Interviewer: The target is a MerR family transcriptional regulator from Flavobacteriaceae.

Target sequence: MDTQLIHLNDFCTSYEIEITFITELYNYDIIELKRVDDHQFIPLEELPKVEKMVRLHQDLNINIEGLEAVHQLLERNSAMQEELRLLKQKLNRLDAI

Starting minibinder: SVSDVLNLEAFEAALKALQGKDPEAQKEFVQAFILRIVLAYFEARDEGDPAEVEEVKEIFRQAAELAERYAGMDVGSLAPQ

Designer: Every structure here is modelled, and each effect on binding comes from a calculation rather than an experiment.

Interviewer: The first step changes the binder by G76F. What happens?

Designer: G76, in a loop, only grazes target N61 and N63. The change is predicted to boost binding and enters the running best. F76 rests against N61 and forms a backbone-to-backbone hydrogen bond with N63. A few contacts elsewhere disappear, but replacing flexible glycine probably steadies the loop.

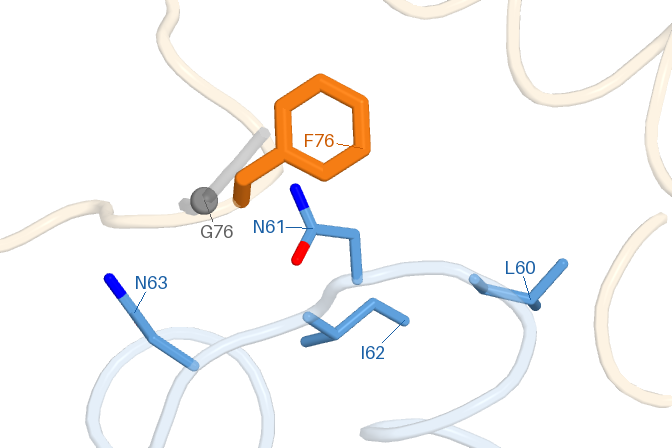
G76F near target N61 and N63, with the old residue in gray, the new in orange and the target's residues in blue. Dashes in these pictures mark polar contacts in a single prediction; the text goes by what most predictions agree on, which may be fewer bonds.

Interviewer: What about L35R/R45A/F60Q/L78F?

Designer: On binder helix 2, L35 touches target L73, L74 and N77, and R45 forms a salt bridge with target D59. F60, on helix 3, meets target L60 and I62, while loop residue L78 meets target G66 and A69. Predicted binding is much weaker. The binder shifts, the bridge goes, and F78 moves to target H57 and N63. R35 and Q60 hydrogen-bond to the target backbone, which may poorly repay the lost hydrophobic contact.

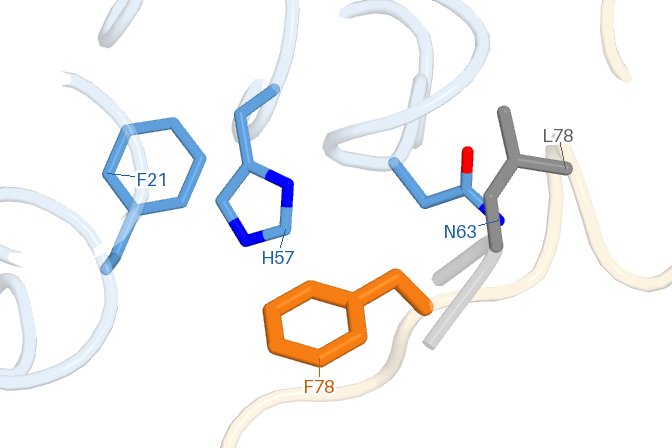
L78F near target F21, H57 and N63, with the old binder overlaid on the new pose.

Interviewer: And A14G?

Designer: A14, on helix 1, has no lasting contact with the target. Predicted binding is stronger, so the change is kept. G14 has none either, and the contacts leave the gain unexplained.

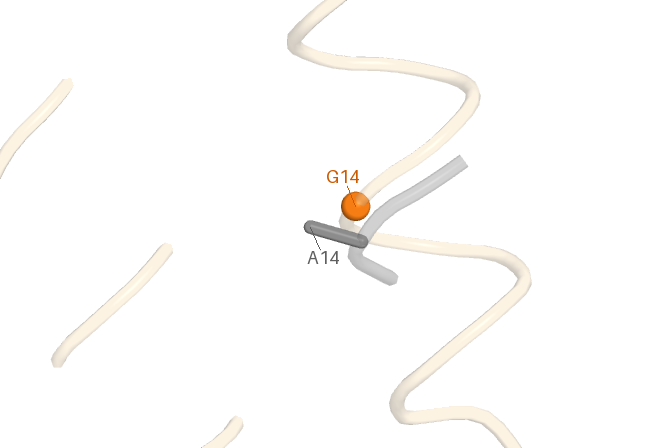
A14G, with no target residue near enough to draw.

Interviewer: How does L35A/V38Y/F60L/S77T fare?

Designer: L35 and F60 cover their hydrophobic patches, V38 on helix 2 sits against target L56, V70 and L74, and loop residue S77 brushes target N63, E65 and G66. The set is predicted to diminish binding sharply. No reliable bound arrangement emerges. Tyrosine might crowd the valine's site, but no change can be singled out.

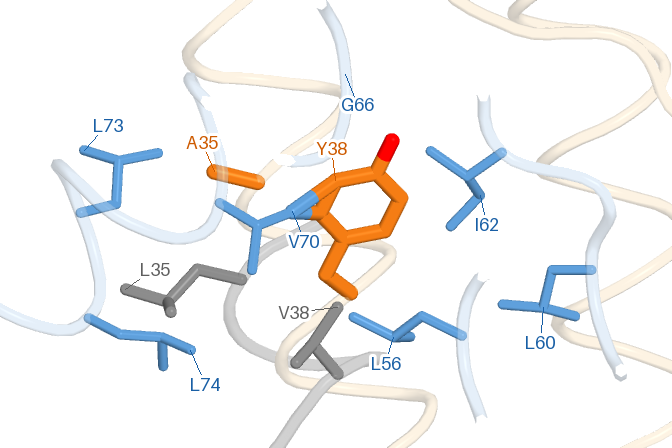
V38Y and L35A near target L56, V70, L73 and L74.

Interviewer: What does F60E do?

Designer: F60 lies against target L60 and I62. With glutamate, predicted binding is weaker. E60 keeps only the L60 contact, and placing a charge beside that leucine is probably costly.

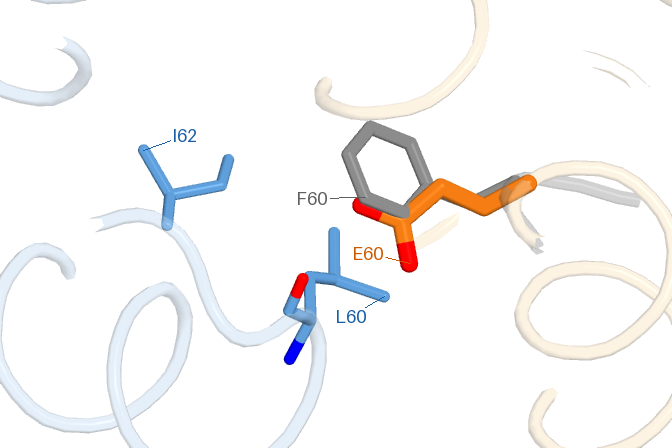
F60E beside target L60 and I62.

Interviewer: And F60Y?

Designer: It replaces the same phenylalanine against target L60 and I62, and is also predicted to diminish binding. Y60 retains both partners, so the contacts don't explain it. Perhaps the hydroxyl fits poorly or loses contact with water.

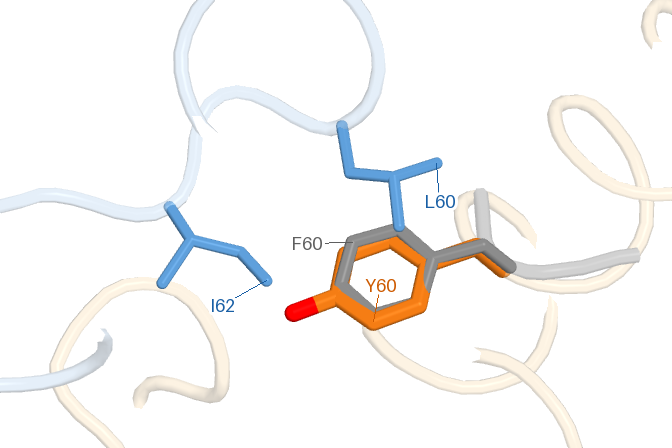
F60Y beside target L60 and I62.

Interviewer: What comes of L18N/Q31K/R45Y/F76G?

Designer: L18, on helix 1, has no stable target contact, and Q31, on helix 2, touches target L73. R45 bridges to target D59, and F76 leans on target N61. Predicted binding weakens. N18 stays apart, K31 still touches L73, and Y45 lies against target R55. The D59 bridge and the ring's N61 contact vanish, perhaps outweighing a new salt bridge from binder E28 to target R76.

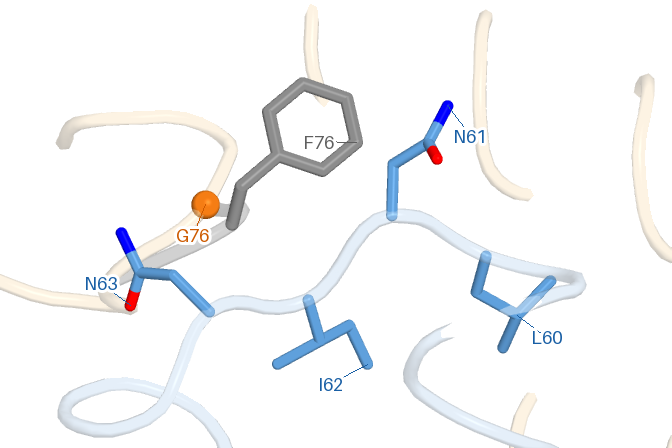
F76G near target N61, I62 and N63.

Interviewer: What about F60Y/F76I/S77V/L78P?

Designer: F60 meets target L60 and I62. In the loop, F76 holds target N61 and N63, S77 skims the surface, and L78 touches target A69. Predicted binding falls steeply. Y60 keeps its partners and V77 meets N63, but I76 loses steady contact, backbone hydrogen bond included, and P78 leaves A69. Proline and two beta-branched residues may distort the loop, adding to tyrosine's cost.

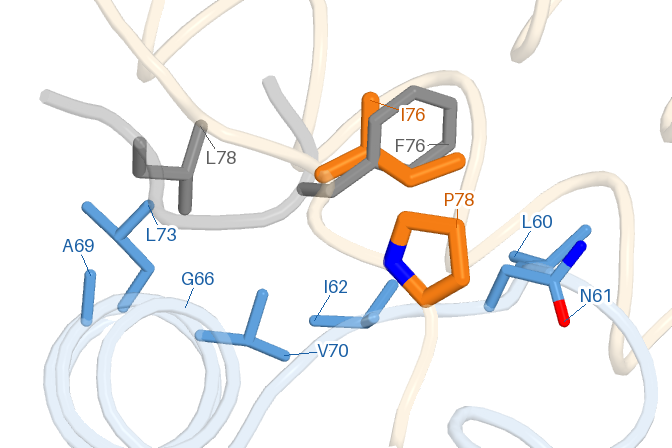
F76I and L78P near target N61, I62, G66 and A69.

Interviewer: And the step with L35Q/R45E/F60S/L78H?

Designer: L35, F60 and L78 supply hydrophobic contact around target L73, L60 and A69 respectively, while R45 sits by target R55 and D59. The combination is predicted to diminish binding greatly. The binder repositions, Q35 and S60 hydrogen-bond to the target backbone, and H78 disengages. E45 bridges to R55 but faces the like charge of D59. Again, polar bonds seem a poor trade for hydrophobic packing.

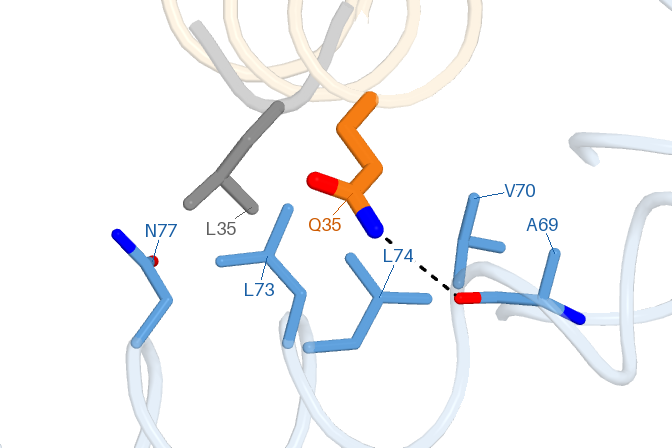
L35Q near target A69, V70, L73, L74 and N77.

Interviewer: What does K57H do?

Designer: K57, on helix 3, lies along target D59 and L60. Predicted binding is far weaker. H57 touches both, but binder V38 loses target V70 and binder Y41 loses target R55. A rigid ring replacing a flexible, positive chain may disturb the neighbouring packing and weaken attraction to D59.

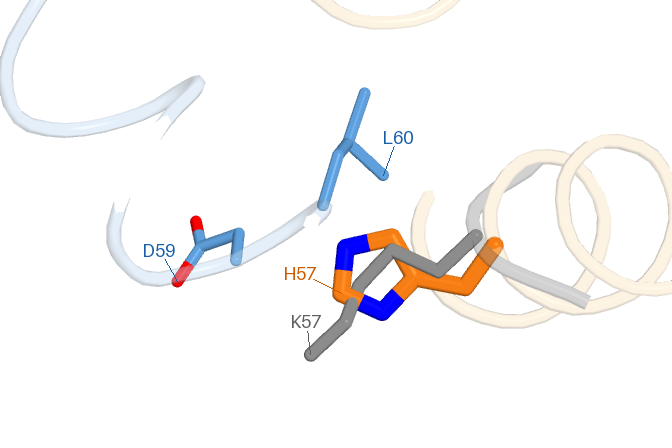
K57H beside target D59 and L60.

Interviewer: How does Q31E/Y41F/R45T/A79R fare?

Designer: Q31 touches target L73. Y41, on helix 2, meets target R55 and L56 and hydrogen-bonds to target D59. R45 bridges to D59 but sits near positive R55, and loop residue A79 has no steady partner. This set is predicted to boost binding and joins the running best.

E31 keeps L73, F41 gives up the hydrogen bond and adds target L60, T45 withdraws, and R79 just reaches target E65 and E68. Binder F42 also gains target L74. Better packing and less repulsion could both contribute, though neither is isolated.

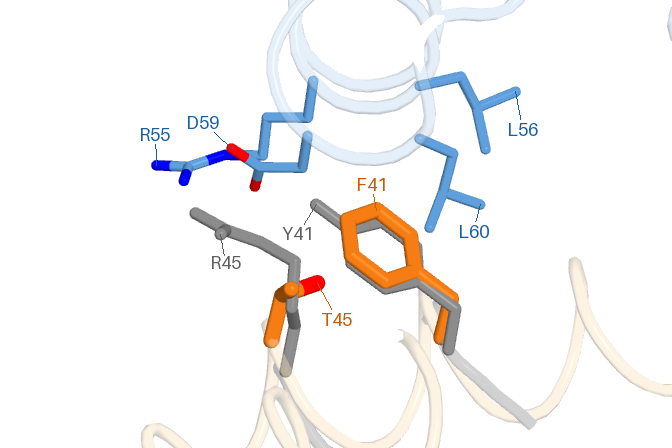
Y41F and R45T near target R55, L56, D59 and L60.

Interviewer: And F41W?

Designer: F41 nestles among target R55, L56, D59 and L60. Tryptophan makes predicted binding much weaker. Its partners are the same, so they offer no explanation, but the larger ring may fit badly.

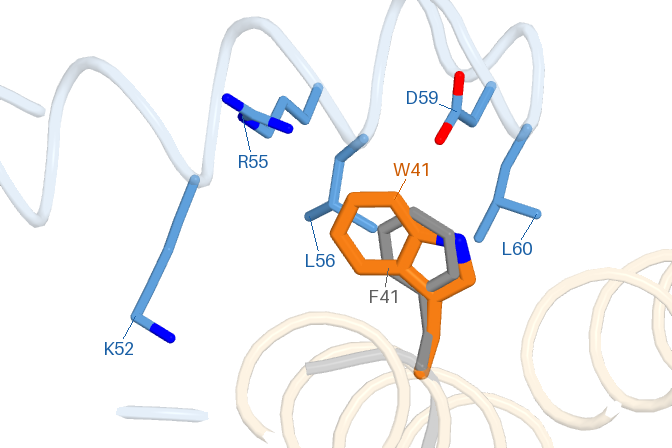
F41W among target K52, R55, L56, D59 and L60.

Interviewer: What comes of E31M/V38I/L39K/F76D?

Designer: E31 touches target L73, V38 meets target L56 and V70, neighbouring L39 grazes target L74 and N77, and F76 rests on target N61. Predicted binding drops heavily. M31 and I38 keep their partners, but K39 and binder F42 lose L74. D76 keeps the backbone bond while losing N61. Charges at formerly hydrophobic positions may outweigh new loop contacts, including a salt bridge from binder R79 to target E68.

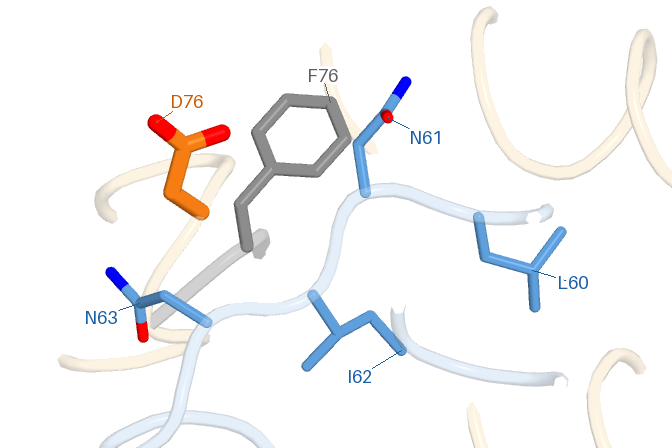
F76D near target N61, I62 and N63.

Interviewer: What about E31W/F41M/K57M/L78V?

Designer: E31 and L78 touch target L73 and A69 respectively, while F41 and K57 share target D59 and L60. Binding is predicted to be far weaker. The binder shifts and W31 spreads over target G66, A69 and L73, but M41 and M57 keep only L60, and V78 disengages. Reduced coverage around D59 is a plausible contributor.

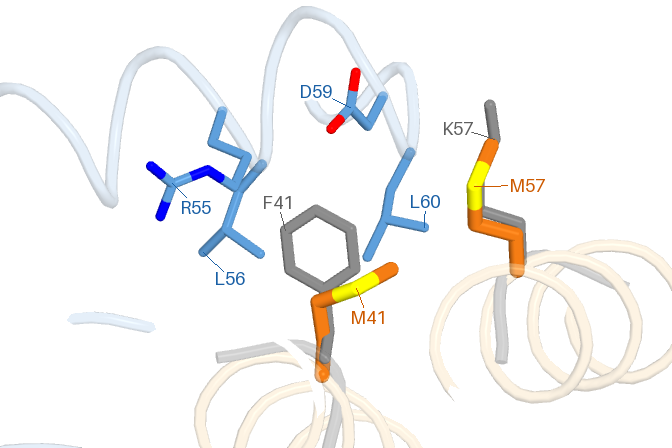
F41M and K57M near target R55, L56, D59 and L60.

Interviewer: What does F60H do?

Designer: F60 contacts target L60 and I62. Predicted binding is about the same, and the running best keeps phenylalanine. H60 touches only L60, so the I62 contact appears dispensable. Glutamate's problem was therefore more likely its charge or its lack of a ring.

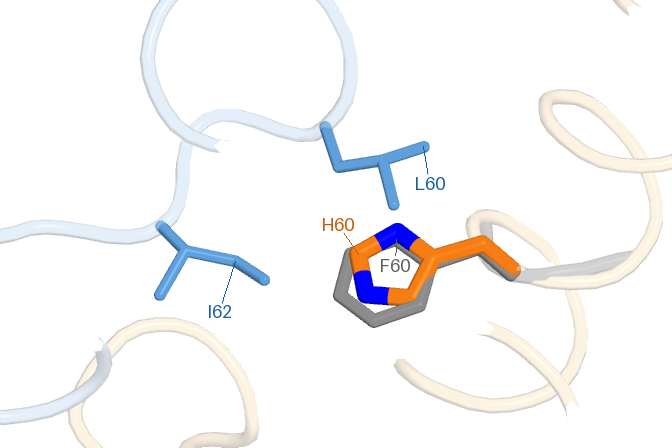
F60H beside target L60 and I62.

Interviewer: And F41H?

Designer: F41 meets target R55, L56, D59 and L60. The change leaves predicted binding essentially level and is not carried forward. H41 keeps those partners and hydrogen-bonds to D59, which may offset its less hydrophobic ring.

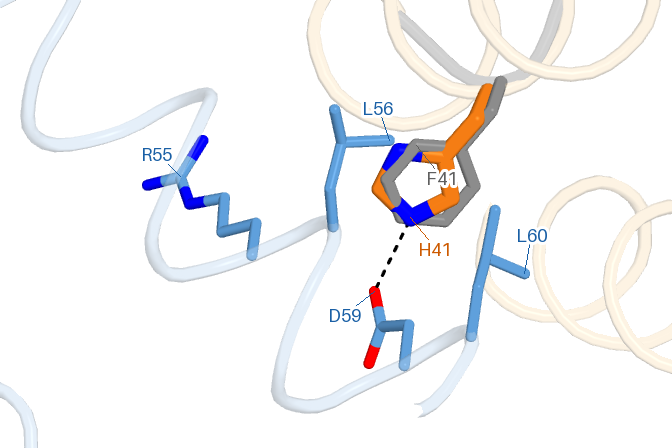
F41H among target R55, L56, D59 and L60.

Interviewer: How does F41H/F42L/V56I/F76G fare?

Designer: F41 occupies that same site, and F42 touches target K52, L56 and L74. V56, on helix 3, has no steady target contact, and F76 leans on target N61. The set is predicted to diminish binding. H41 bonds to D59 but loses L56, L42 loses L74, I56 stays apart, and G76 loses N61. The lost packing probably outweighs new contacts from binder L39 to target L74 and binder T45 to target R55.

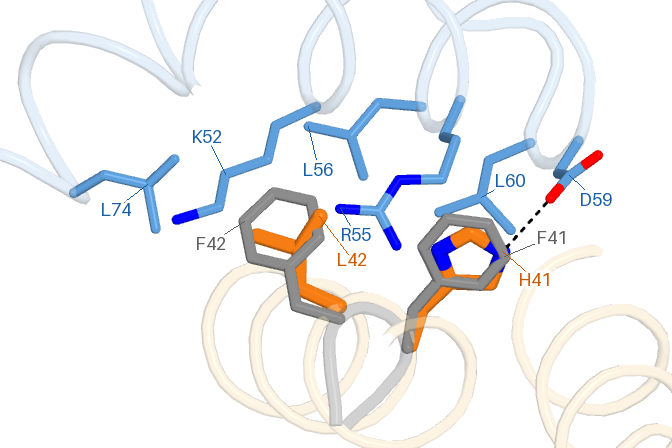
F41H and F42L near target K52, L56, D59 and L74.

Interviewer: Which design is best overall?

Designer: The one carrying A14G/Q31E/Y41F/R45T/G76F/A79R. Its predicted binding is far stronger than the starting design's, and its interface is modelled with confidence.

Its sequence: SVSDVLNLEAFEAGLKALQGKDPEAQKEFVEAFILRIVLAFFEATDEGDPAEVEEVKEIFRQAAELAERYAGMDVFSLRPQ

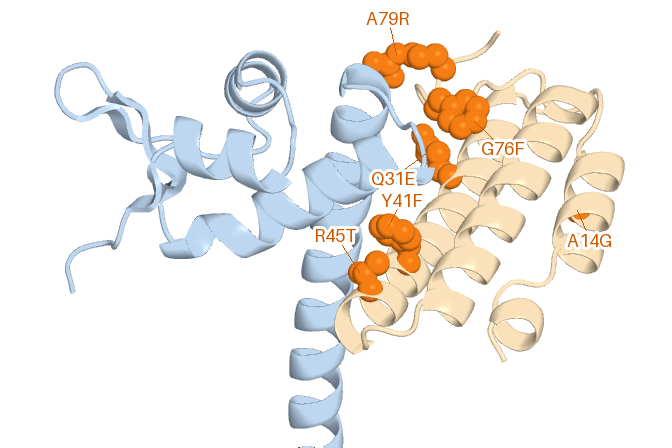
The whole final complex, with the target pale blue, the binder pale orange and side chains that differ from the start as orange spheres.

Interviewer: What does this target want from a binder?

Designer: The predictions favor hydrophobic coverage of its leucine-rich surface. On binder helix 2, L35 covers target L73 and L74, V38 meets target L56 and V70, and F42 spans target K52, L56 and L74. Those three were only changed in combinations, so their individual requirements remain uncertain.

Around target D59 and L60, single changes give clearer guidance. Binder positions 41 and 60 favor a compact ring, with phenylalanine and histidine about equal, and position 57 favors lysine over histidine. In the binder's loop, phenylalanine is preferred to glycine at 76, where it rests on target N61 and pairs its backbone with target N63, while L78 covers target A69. Glycine at binder position 14 is also favored, for no evident reason.

The predictions argue against tryptophan at 41 and glutamate or tyrosine at 60. They also disfavor combinations that make the hydrophobic positions polar or strip the loop of its contacts, even when new hydrogen bonds or salt bridges appear in exchange.